The target is antibiotic biosynthesis monooxygenase from Bacteroidota.

Target sequence: MFAAVYSFKVKEGRDDEFIKAWRELTQFIYSFEGSLGSRLHHEGNGTYLAYAQWPNEEVYDKAGDNLPDEADEWRTLMRDACISITTLHKLELIDDLLKDKPSKKADQ

Starting nanobody, numbered sequentially along the chain: QVQLQESGGGLVQAGGSLRLSCAASGNPYHLGYMGWYRQAPGKEREFVAAIRRSGRTNYADSVKGRFTISRDNAKNTVYLQMNSLKPEDTAVYYCASDRWDYWGQGTQVTVSS

The two are predicted to dock like this:
Amino acid sequence: MFAAVYSFKVKEGRDDEFIKAWRELTQFIYSFEGSLGSRLHHEGNGTYLAYAQWPNEEVYDKAGDNLPDEADEWRTLMRDACISITTLHKLELIDDLLKDKPSKKADQ
Amino acid sequence: QVQLQESGGGLVQAGGSLRLSCAASGNPYHLGYMGWYRQAPGKEREFVAAIRRSGRTNYADSVKGRFTISRDNAKNTVYLQMNSLKPEDTAVYYCASDRWDYWGQGTQVTVSS
């Protein structure tokens, strides 16, 4: 399993717009490009980090050609909302000690 | 990795034309979506135009009808034909790929009145 870590520095006052565009674009990438999904984290002061999972680096490297036209608007909006976007890390999963995903069952 | 090199900028009178080029090298899979952004002094970077490998294009409203983006997939090169240039088109023009942190060095376009 491969992961990419991105940092997003968002323009003042555009956080909600960024989060929406990131969410919409990420759903297209998940549906059309073979991503295993992503998590968005707020670090503070307009800085966000995404941890994006892929089956392997080859799938990640080949991604880009399968998005529908509709995704282009979200890509543009996300880029326009950011001062900068940086790939911080490219990671190979060595060991996974996360607990099972929490259920939405009551009183867990 | 992808490397992007812009060229074709310069000084031109209002109403004139320029053609920008962006030559890409490295990983060809990161070139499915290529585009142009620009940044004028004291302003934020803004979207100009983009093209997919399929040939599908998108334009900012401010350049529609004046600018045309095209690509040569065999050469991994993207072109921006800029016609009817205005002083407000004065900016550094950056090429971008579908990978967020791969930008070219920029090429200056200056449109004199």

All structures and outcomes here are computed predictions, with nothing measured in a lab.

## Variant 1: D101K

Does D101K sacrifice predicted binding strength? Yes, it does. In the binder's CDR3, Asp101 hydrogen-bonds to the backbone and side chain of target Thr87. Lysine is longer, positive and unable to accept hydrogen bonds, which may explain why the variant has no reliable pose. The starting design remains the template, the best design so far and the base for each new variant.

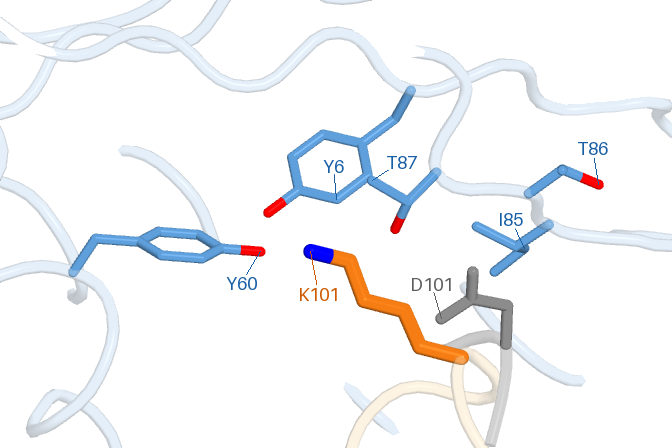
D101K is laid onto the template's pose, with the old side chain gray, the new one orange, and target residues including Thr86 and Thr87 blue. Dashes in these pictures mark polar contacts in a single prediction; only those that persist from model to model count as bonds in the text.

## Variant 2: N58Y+S97Q

Is N58Y+S97Q a gain-of-affinity pair? No, it reduces predicted affinity. Binder Asn58 in CDR2 has no lasting contact, while Ser97 in CDR3 hydrogen-bonds through its backbone to target Arg79. Both replacements add bulk, but the variant cannot be placed with confidence, and neither edit can be singled out.

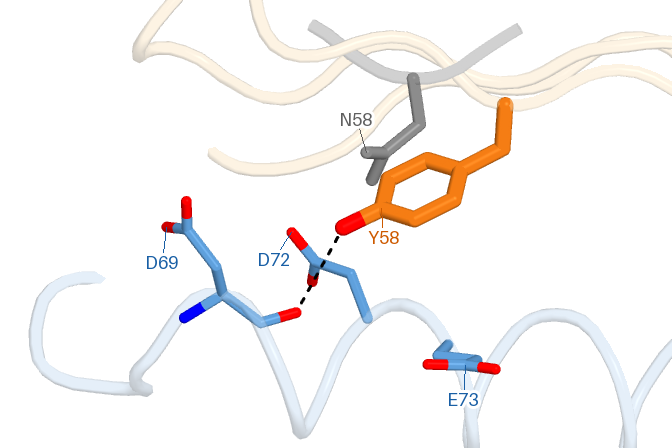
N58Y is shown beside target Asp69, Asp72 and Glu73.

## Variant 3: H30L+D98Y

Does H30L+D98Y help, hurt or make no difference? It hurts predicted binding. In the template, His30 in CDR1 hydrogen-bonds to the backbone of target Asp61, and the backbone of Asp98 in CDR3 bonds to target Arg75. The variant's pose is too uncertain to show what becomes of either bond.

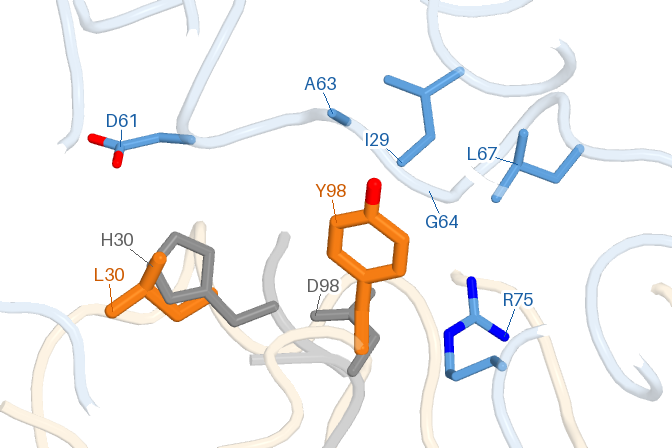
H30L+D98Y is shown with target residues including Asp61, Ala63, Gly64 and Arg75.

## Variant 4: G32R+R56Y

Does G32R+R56Y sacrifice binding strength? No, predicted strength improves, and this becomes the template. Binder Gly32 in CDR1 only grazes target Asp65. Arg32 forms a salt bridge with it, rests against target Gly64 and Asp65, and hydrogen-bonds to the backbone of Lys62 and Ala63.

In CDR2, Tyr56 gives up arginine's salt bridge to target Asp69 but stays against that residue, adding packing and a hydrogen bond with Glu73. Elsewhere, binder Asn27 gains a bond to target Asp61, while binder Glu44 and Arg53 lose salt bridges. Either edit, or both, could supply the gain.

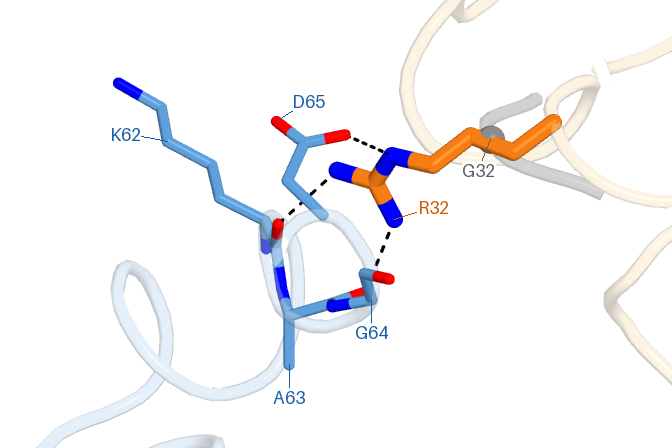
G32R is shown beside target Lys62, Ala63, Gly64 and Asp65.

## Variant 5: Y33L+W100F

Does Y33L+W100F bring a gain in affinity? No, predicted affinity falls sharply. Binder Tyr33 in CDR1 lies against target Asp72 and Arg75 and hydrogen-bonds to Thr76. Binder Trp100 in CDR3 nestles among target Tyr6, Arg75, Met78, Arg79 and Ile85. No dependable pose emerges, perhaps because shrinking both aromatics loosens both patches at once.

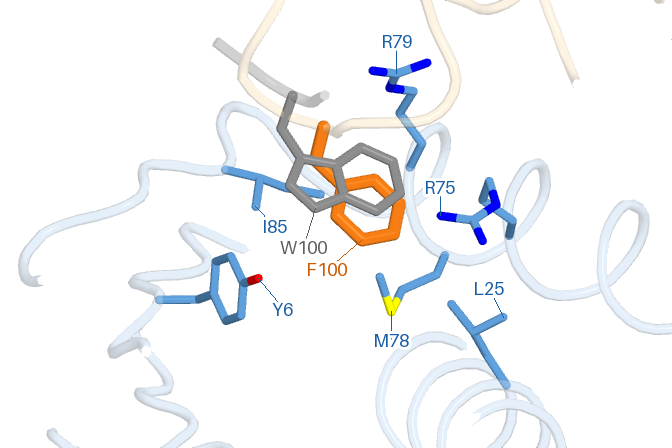
W100F is shown with target residues including Tyr6, Met78, Arg79 and Ile85.

## Variant 6: W100F

How does W100F rate alone: helpful, harmful or neutral? It is harmful to modelled binding. Phe100 keeps target Arg75, Met78, Arg79 and Ile85 but loses Tyr6, and binder Arg52 loses a bond to the backbone of target Gly64. The smaller ring may fill this largely hydrophobic site less well. The drop is milder than in variant 5, suggesting that Y33L adds its own cost there.

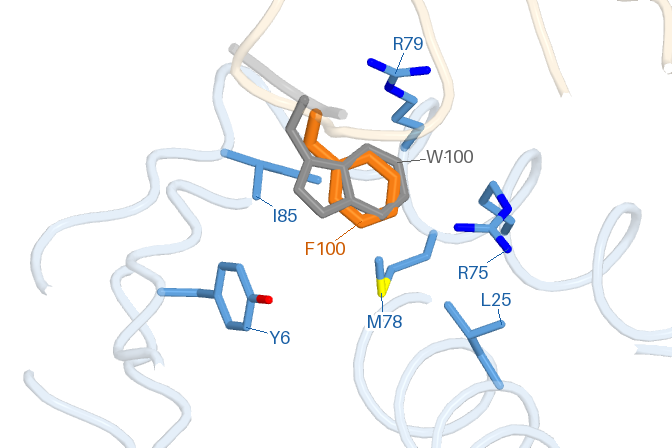
W100F is shown among target Tyr6, Leu25, Arg75, Met78, Arg79 and Ile85.

## Variant 7: N58I+W100F

Does N58I+W100F cost binding strength? No, predicted strength improves greatly, and both edits enter the template. Where binder Asn58 only brushes target Asp72, Glu73 and Thr76, Ile58 packs against them. Phe100 sits against target Met78, Arg79 and Ile85, and binder Asp101 gains contact with target Thr86.

Because W100F alone is unfavorable, the gain points to N58I. Its branched, nonpolar side chain probably fits against the carbon portions of these polar helix residues.

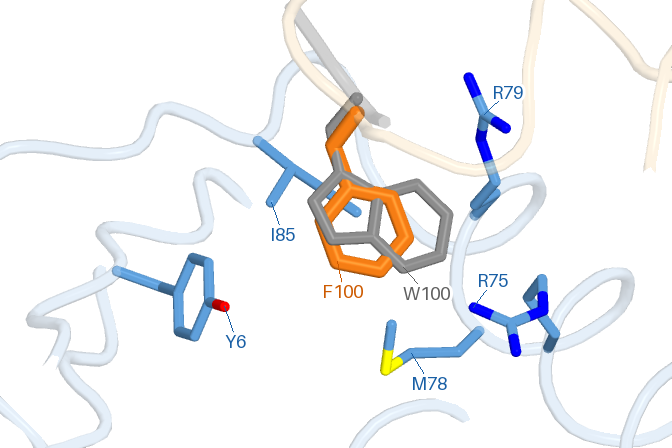
W100F is shown beside target Tyr6, Arg75, Met78, Arg79 and Ile85.

## Variant 8: R32S

Is R32S a gain-of-affinity substitution? Yes, predicted affinity improves, and Ser32 joins the template. Arginine's salt bridge to target Asp65 and its bonds to Lys62 and Ala63 disappear. Serine still lies against Gly64 and Asp65, and hydrogen-bonds to both the backbone and side chain of Asp65.

A small polar residue may suit this target loop better, though neighbors shift too. Binder His30 gains packing with target Asp61, while binder Arg52 moves a hydrogen bond from target Leu67 to Gly64 and loses a salt bridge to Asp69.

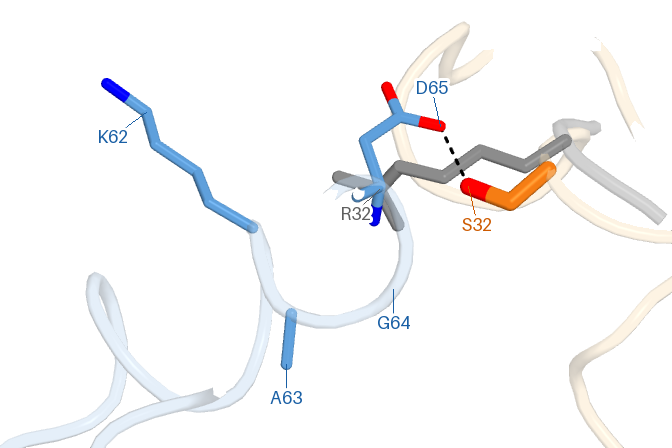
R32S is shown with target Lys62, Ala63, Gly64 and Asp65.

## Variant 9: I58A+A96E

Does I58A+A96E help, hurt or leave binding alone? It hurts badly in the prediction. Ala58 loses isoleucine's hold on the target helix. In CDR3, Glu96 forms a salt bridge with target Arg79, which alanine hardly reaches, but binder Asn27, His30 and Tyr33 all lose hydrogen bonds. The result fits a need for packing at position 58, although A96E may share the blame.

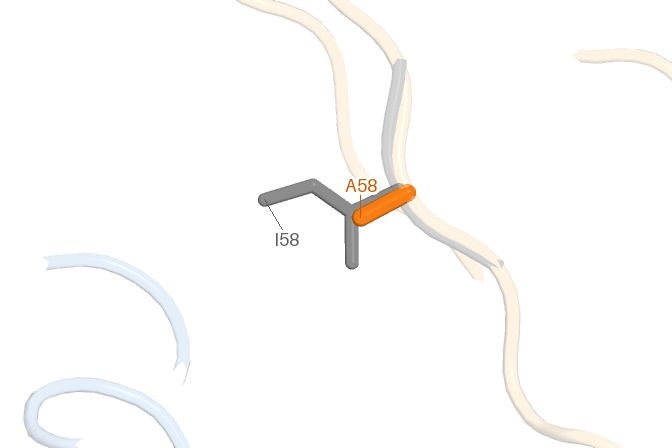
I58A is shown with the old binder laid onto the new pose and no target residue near enough to draw.

## Variant 10: F100Y+D101W

Does F100Y+D101W sacrifice predicted binding strength? Yes, a great deal. Binder Tyr100 keeps target Met78, Arg79 and Ile85 but loses Tyr6, which Phe100 reaches in the current template. Trp101 touches target Thr87 without aspartate's hydrogen bonds or its contact with Thr86. Losing those bonds to the strand is a plausible cause, as is putting a hydroxyl in a hydrophobic site.

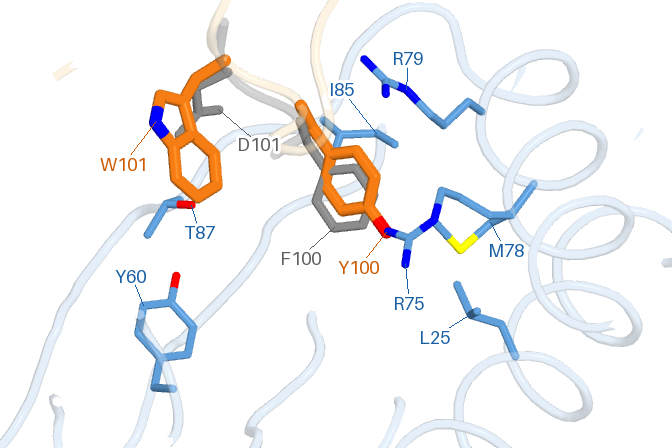
F100Y+D101W is shown with target residues including Met78, Arg79, Ile85 and Thr87.

## Variant 11: Y33H+F100L

Is Y33H+F100L a gain-of-affinity pair? No, computed affinity drops. Binder His33 stays against target Asp72 and Arg75, but hydrogen-bonds to Asp72 instead of Thr76. Leu100 retains target Arg79 and Ile85 while losing Tyr6 and Met78. The smaller side chains seem to cover the site less fully, though their separate effects are unknown.

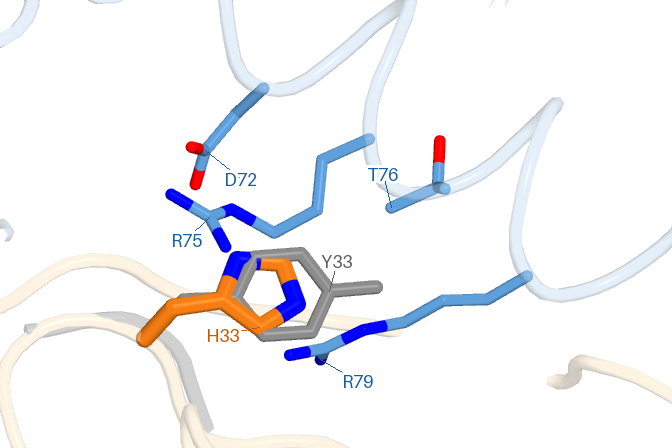
Y33H is shown beside target Asp72, Arg75, Thr76 and Arg79.

## Variant 12: Y56E+F100H

How does Y56E+F100H rate: helpful, harmful or neutral? It is very harmful to predicted binding, and the variant has no trustworthy pose. Glu56 would put a negative charge where tyrosine meets target Asp69 and Glu73. His100 would put a polar ring where phenylalanine meets target Met78 and Ile85. Either mismatch could contribute.

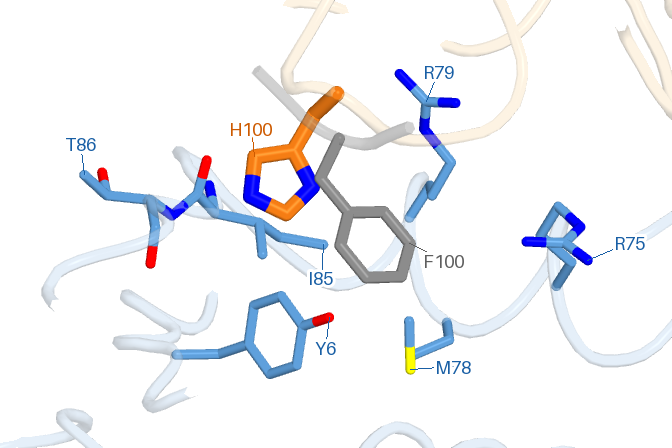
F100H is laid onto the template's pose near target residues including Tyr6, Met78, Arg79 and Ile85.

## Variant 13: D98Y

Does D98Y alone give up binding strength? Yes, predicted strength declines. Binder Tyr98 keeps aspartate's backbone bond to target Arg75, adds hydrogen bonds to Arg75 and Arg79, and packs against Ala63, Gly64 and Arg75. These added contacts do not explain the decline. Possible costs are the loss of negative charge near Arg75 and of the bond from binder Arg99 to target Asp61.

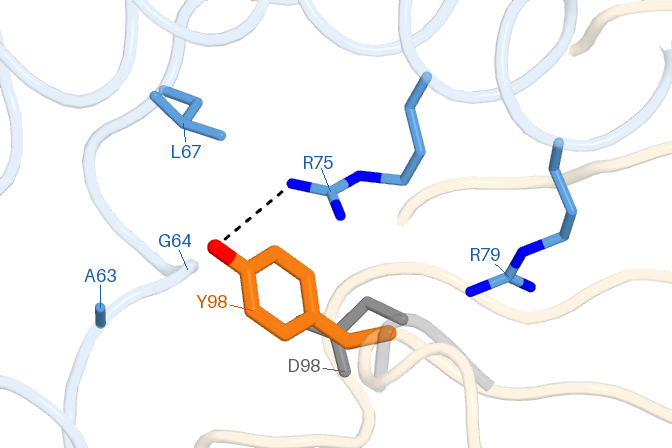
D98Y is shown with target Ala63, Gly64, Leu67, Arg75 and Arg79.

## Variant 14: R99Q

Is R99Q a gain-of-affinity substitution? No, it greatly reduces predicted affinity. Binder Arg99 in CDR3 hydrogen-bonds to the backbone of target Tyr60, Asp61 and Ala63. Gln99 makes none of these bonds and only skims target Arg79, while binder Asp98 loses its bond to target Arg75. Arginine's reach and multiple donors appear to matter for engaging this run of backbone carbonyls.

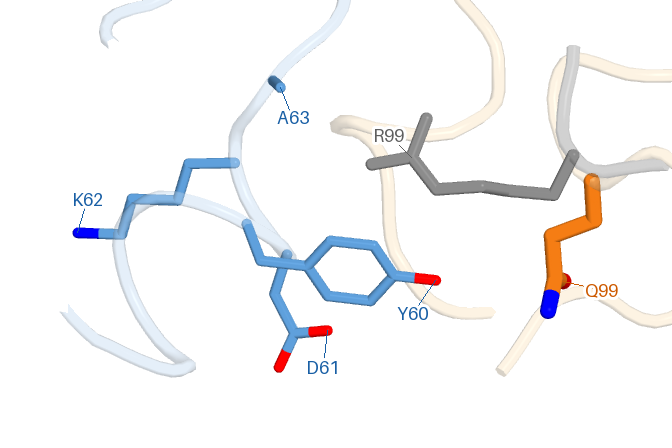
R99Q is shown beside target Tyr60, Asp61, Lys62 and Ala63.

## Variant 15: R52H+D101Q

Does R52H+D101Q help, hurt or change nothing? It severely hurts modelled binding. Binder Arg52 in CDR2 forms a salt bridge with target Asp72 and bonds to the Gly64 backbone, despite lying near the positive Arg75. Histidine is shorter and mostly neutral, while Gln101 removes the carboxylate that holds target Thr87. Both anchors may suffer, but the pose is too uncertain to tell.

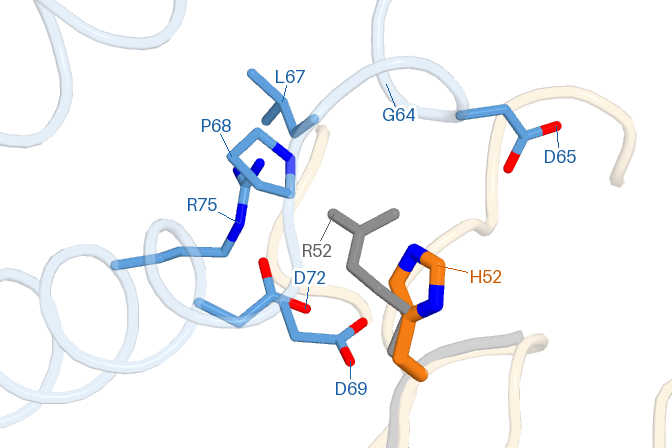
R52H is laid onto the template's pose near target residues including Gly64, Asp69, Asp72 and Arg75.

## Variant 16: Y29E

Does Y29E sacrifice binding strength? Yes, predicted binding weakens. In CDR1, both Tyr29 and Glu29 lie against target Lys62, but glutamate forms no salt bridge with it. Binder Asn27 and His30 lose hydrogen bonds to target Asp61, and binder Ile58 loses contact with target Thr76. An extra negative charge near Asp61 may unsettle the binder's loop.

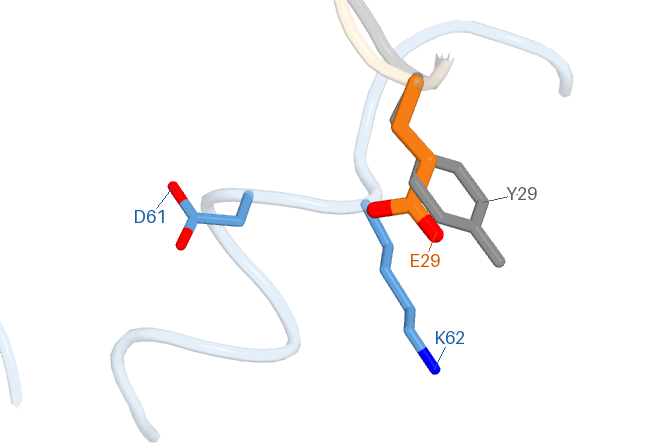
Y29E is shown with target Asp61 and Lys62.

## Variant 17: R99N

Does R99N bring a gain in affinity? No, predicted affinity falls. Like glutamine, Asn99 loses the bonds to target Tyr60, Asp61 and Ala63 and scarcely meets Arg79. Binder Asn27, His30 and Asp98 also lose hydrogen bonds. A shorter, neutral amide again seems a poor substitute for arginine, though the contacts do not explain why this one costs less.

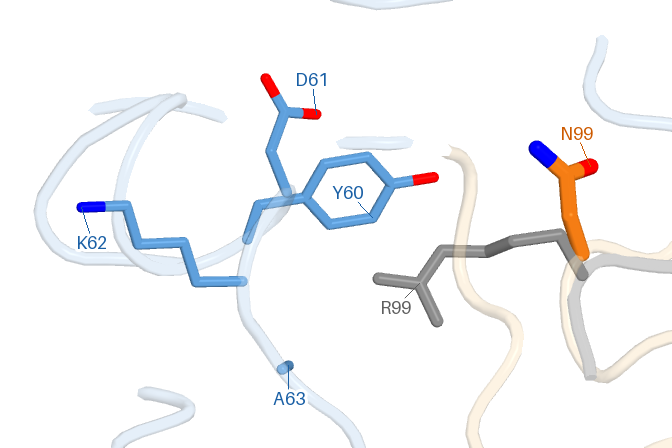
R99N is shown beside target Tyr60, Asp61, Lys62 and Ala63.

## What this target wants

The best design is variant 8, which carries G32S+R56Y+N58I+W100F relative to the start. It is predicted to bind far better than the starting nanobody, with a confidently modelled interface.

Final sequence: QVQLQESGGGLVQAGGSLRLSCAASGNPYHLSYMGWYRQAPGKEREFVAAIRRSGYTIYADSVKGRFTISRDNAKNTVYLQMNSLKPEDTAVYYCASDRFDYWGQGTQVTVSS

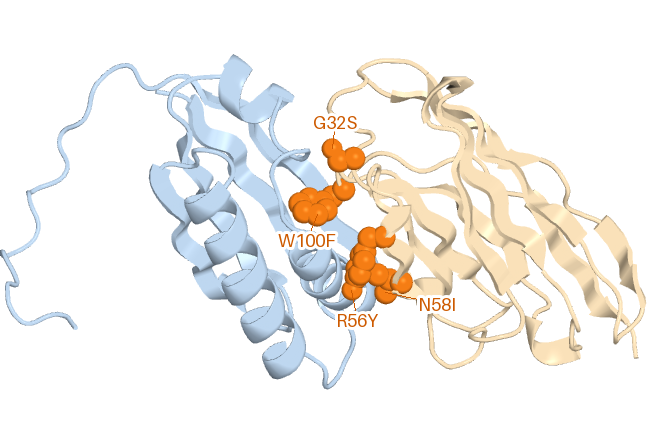
The whole final complex is shown with the target pale blue, the binder pale orange, and side chains that differ from the start as orange spheres.

The predictions favor keeping the binder's polar anchors in CDR3: Arg99 for the target backbone at Tyr60, Asp61 and Ala63, and Asp101 for target Thr87. Along the target's helical face from Asp69 to Thr76, they favor nonpolar packing by Ile58. Binder Tyr33, Tyr56 and Arg52 add aromatic packing, hydrogen bonds and a salt bridge there, though their support comes only from paired edits.

At binder position 32, the predictions prefer small, polar serine to arginine beside target Asp65. Position 100 favors a hydrophobic aromatic against target Met78 and Ile85. Tryptophan beats phenylalanine in the direct comparison, and its combination with Ile58 is untested.

The predictions argue against shorter amides at binder position 99, lysine at 101, glutamate in place of Tyr29 and tyrosine in place of Asp98. They also caution against trusting a new salt bridge or extra contacts when established packing and hydrogen bonds are lost in exchange.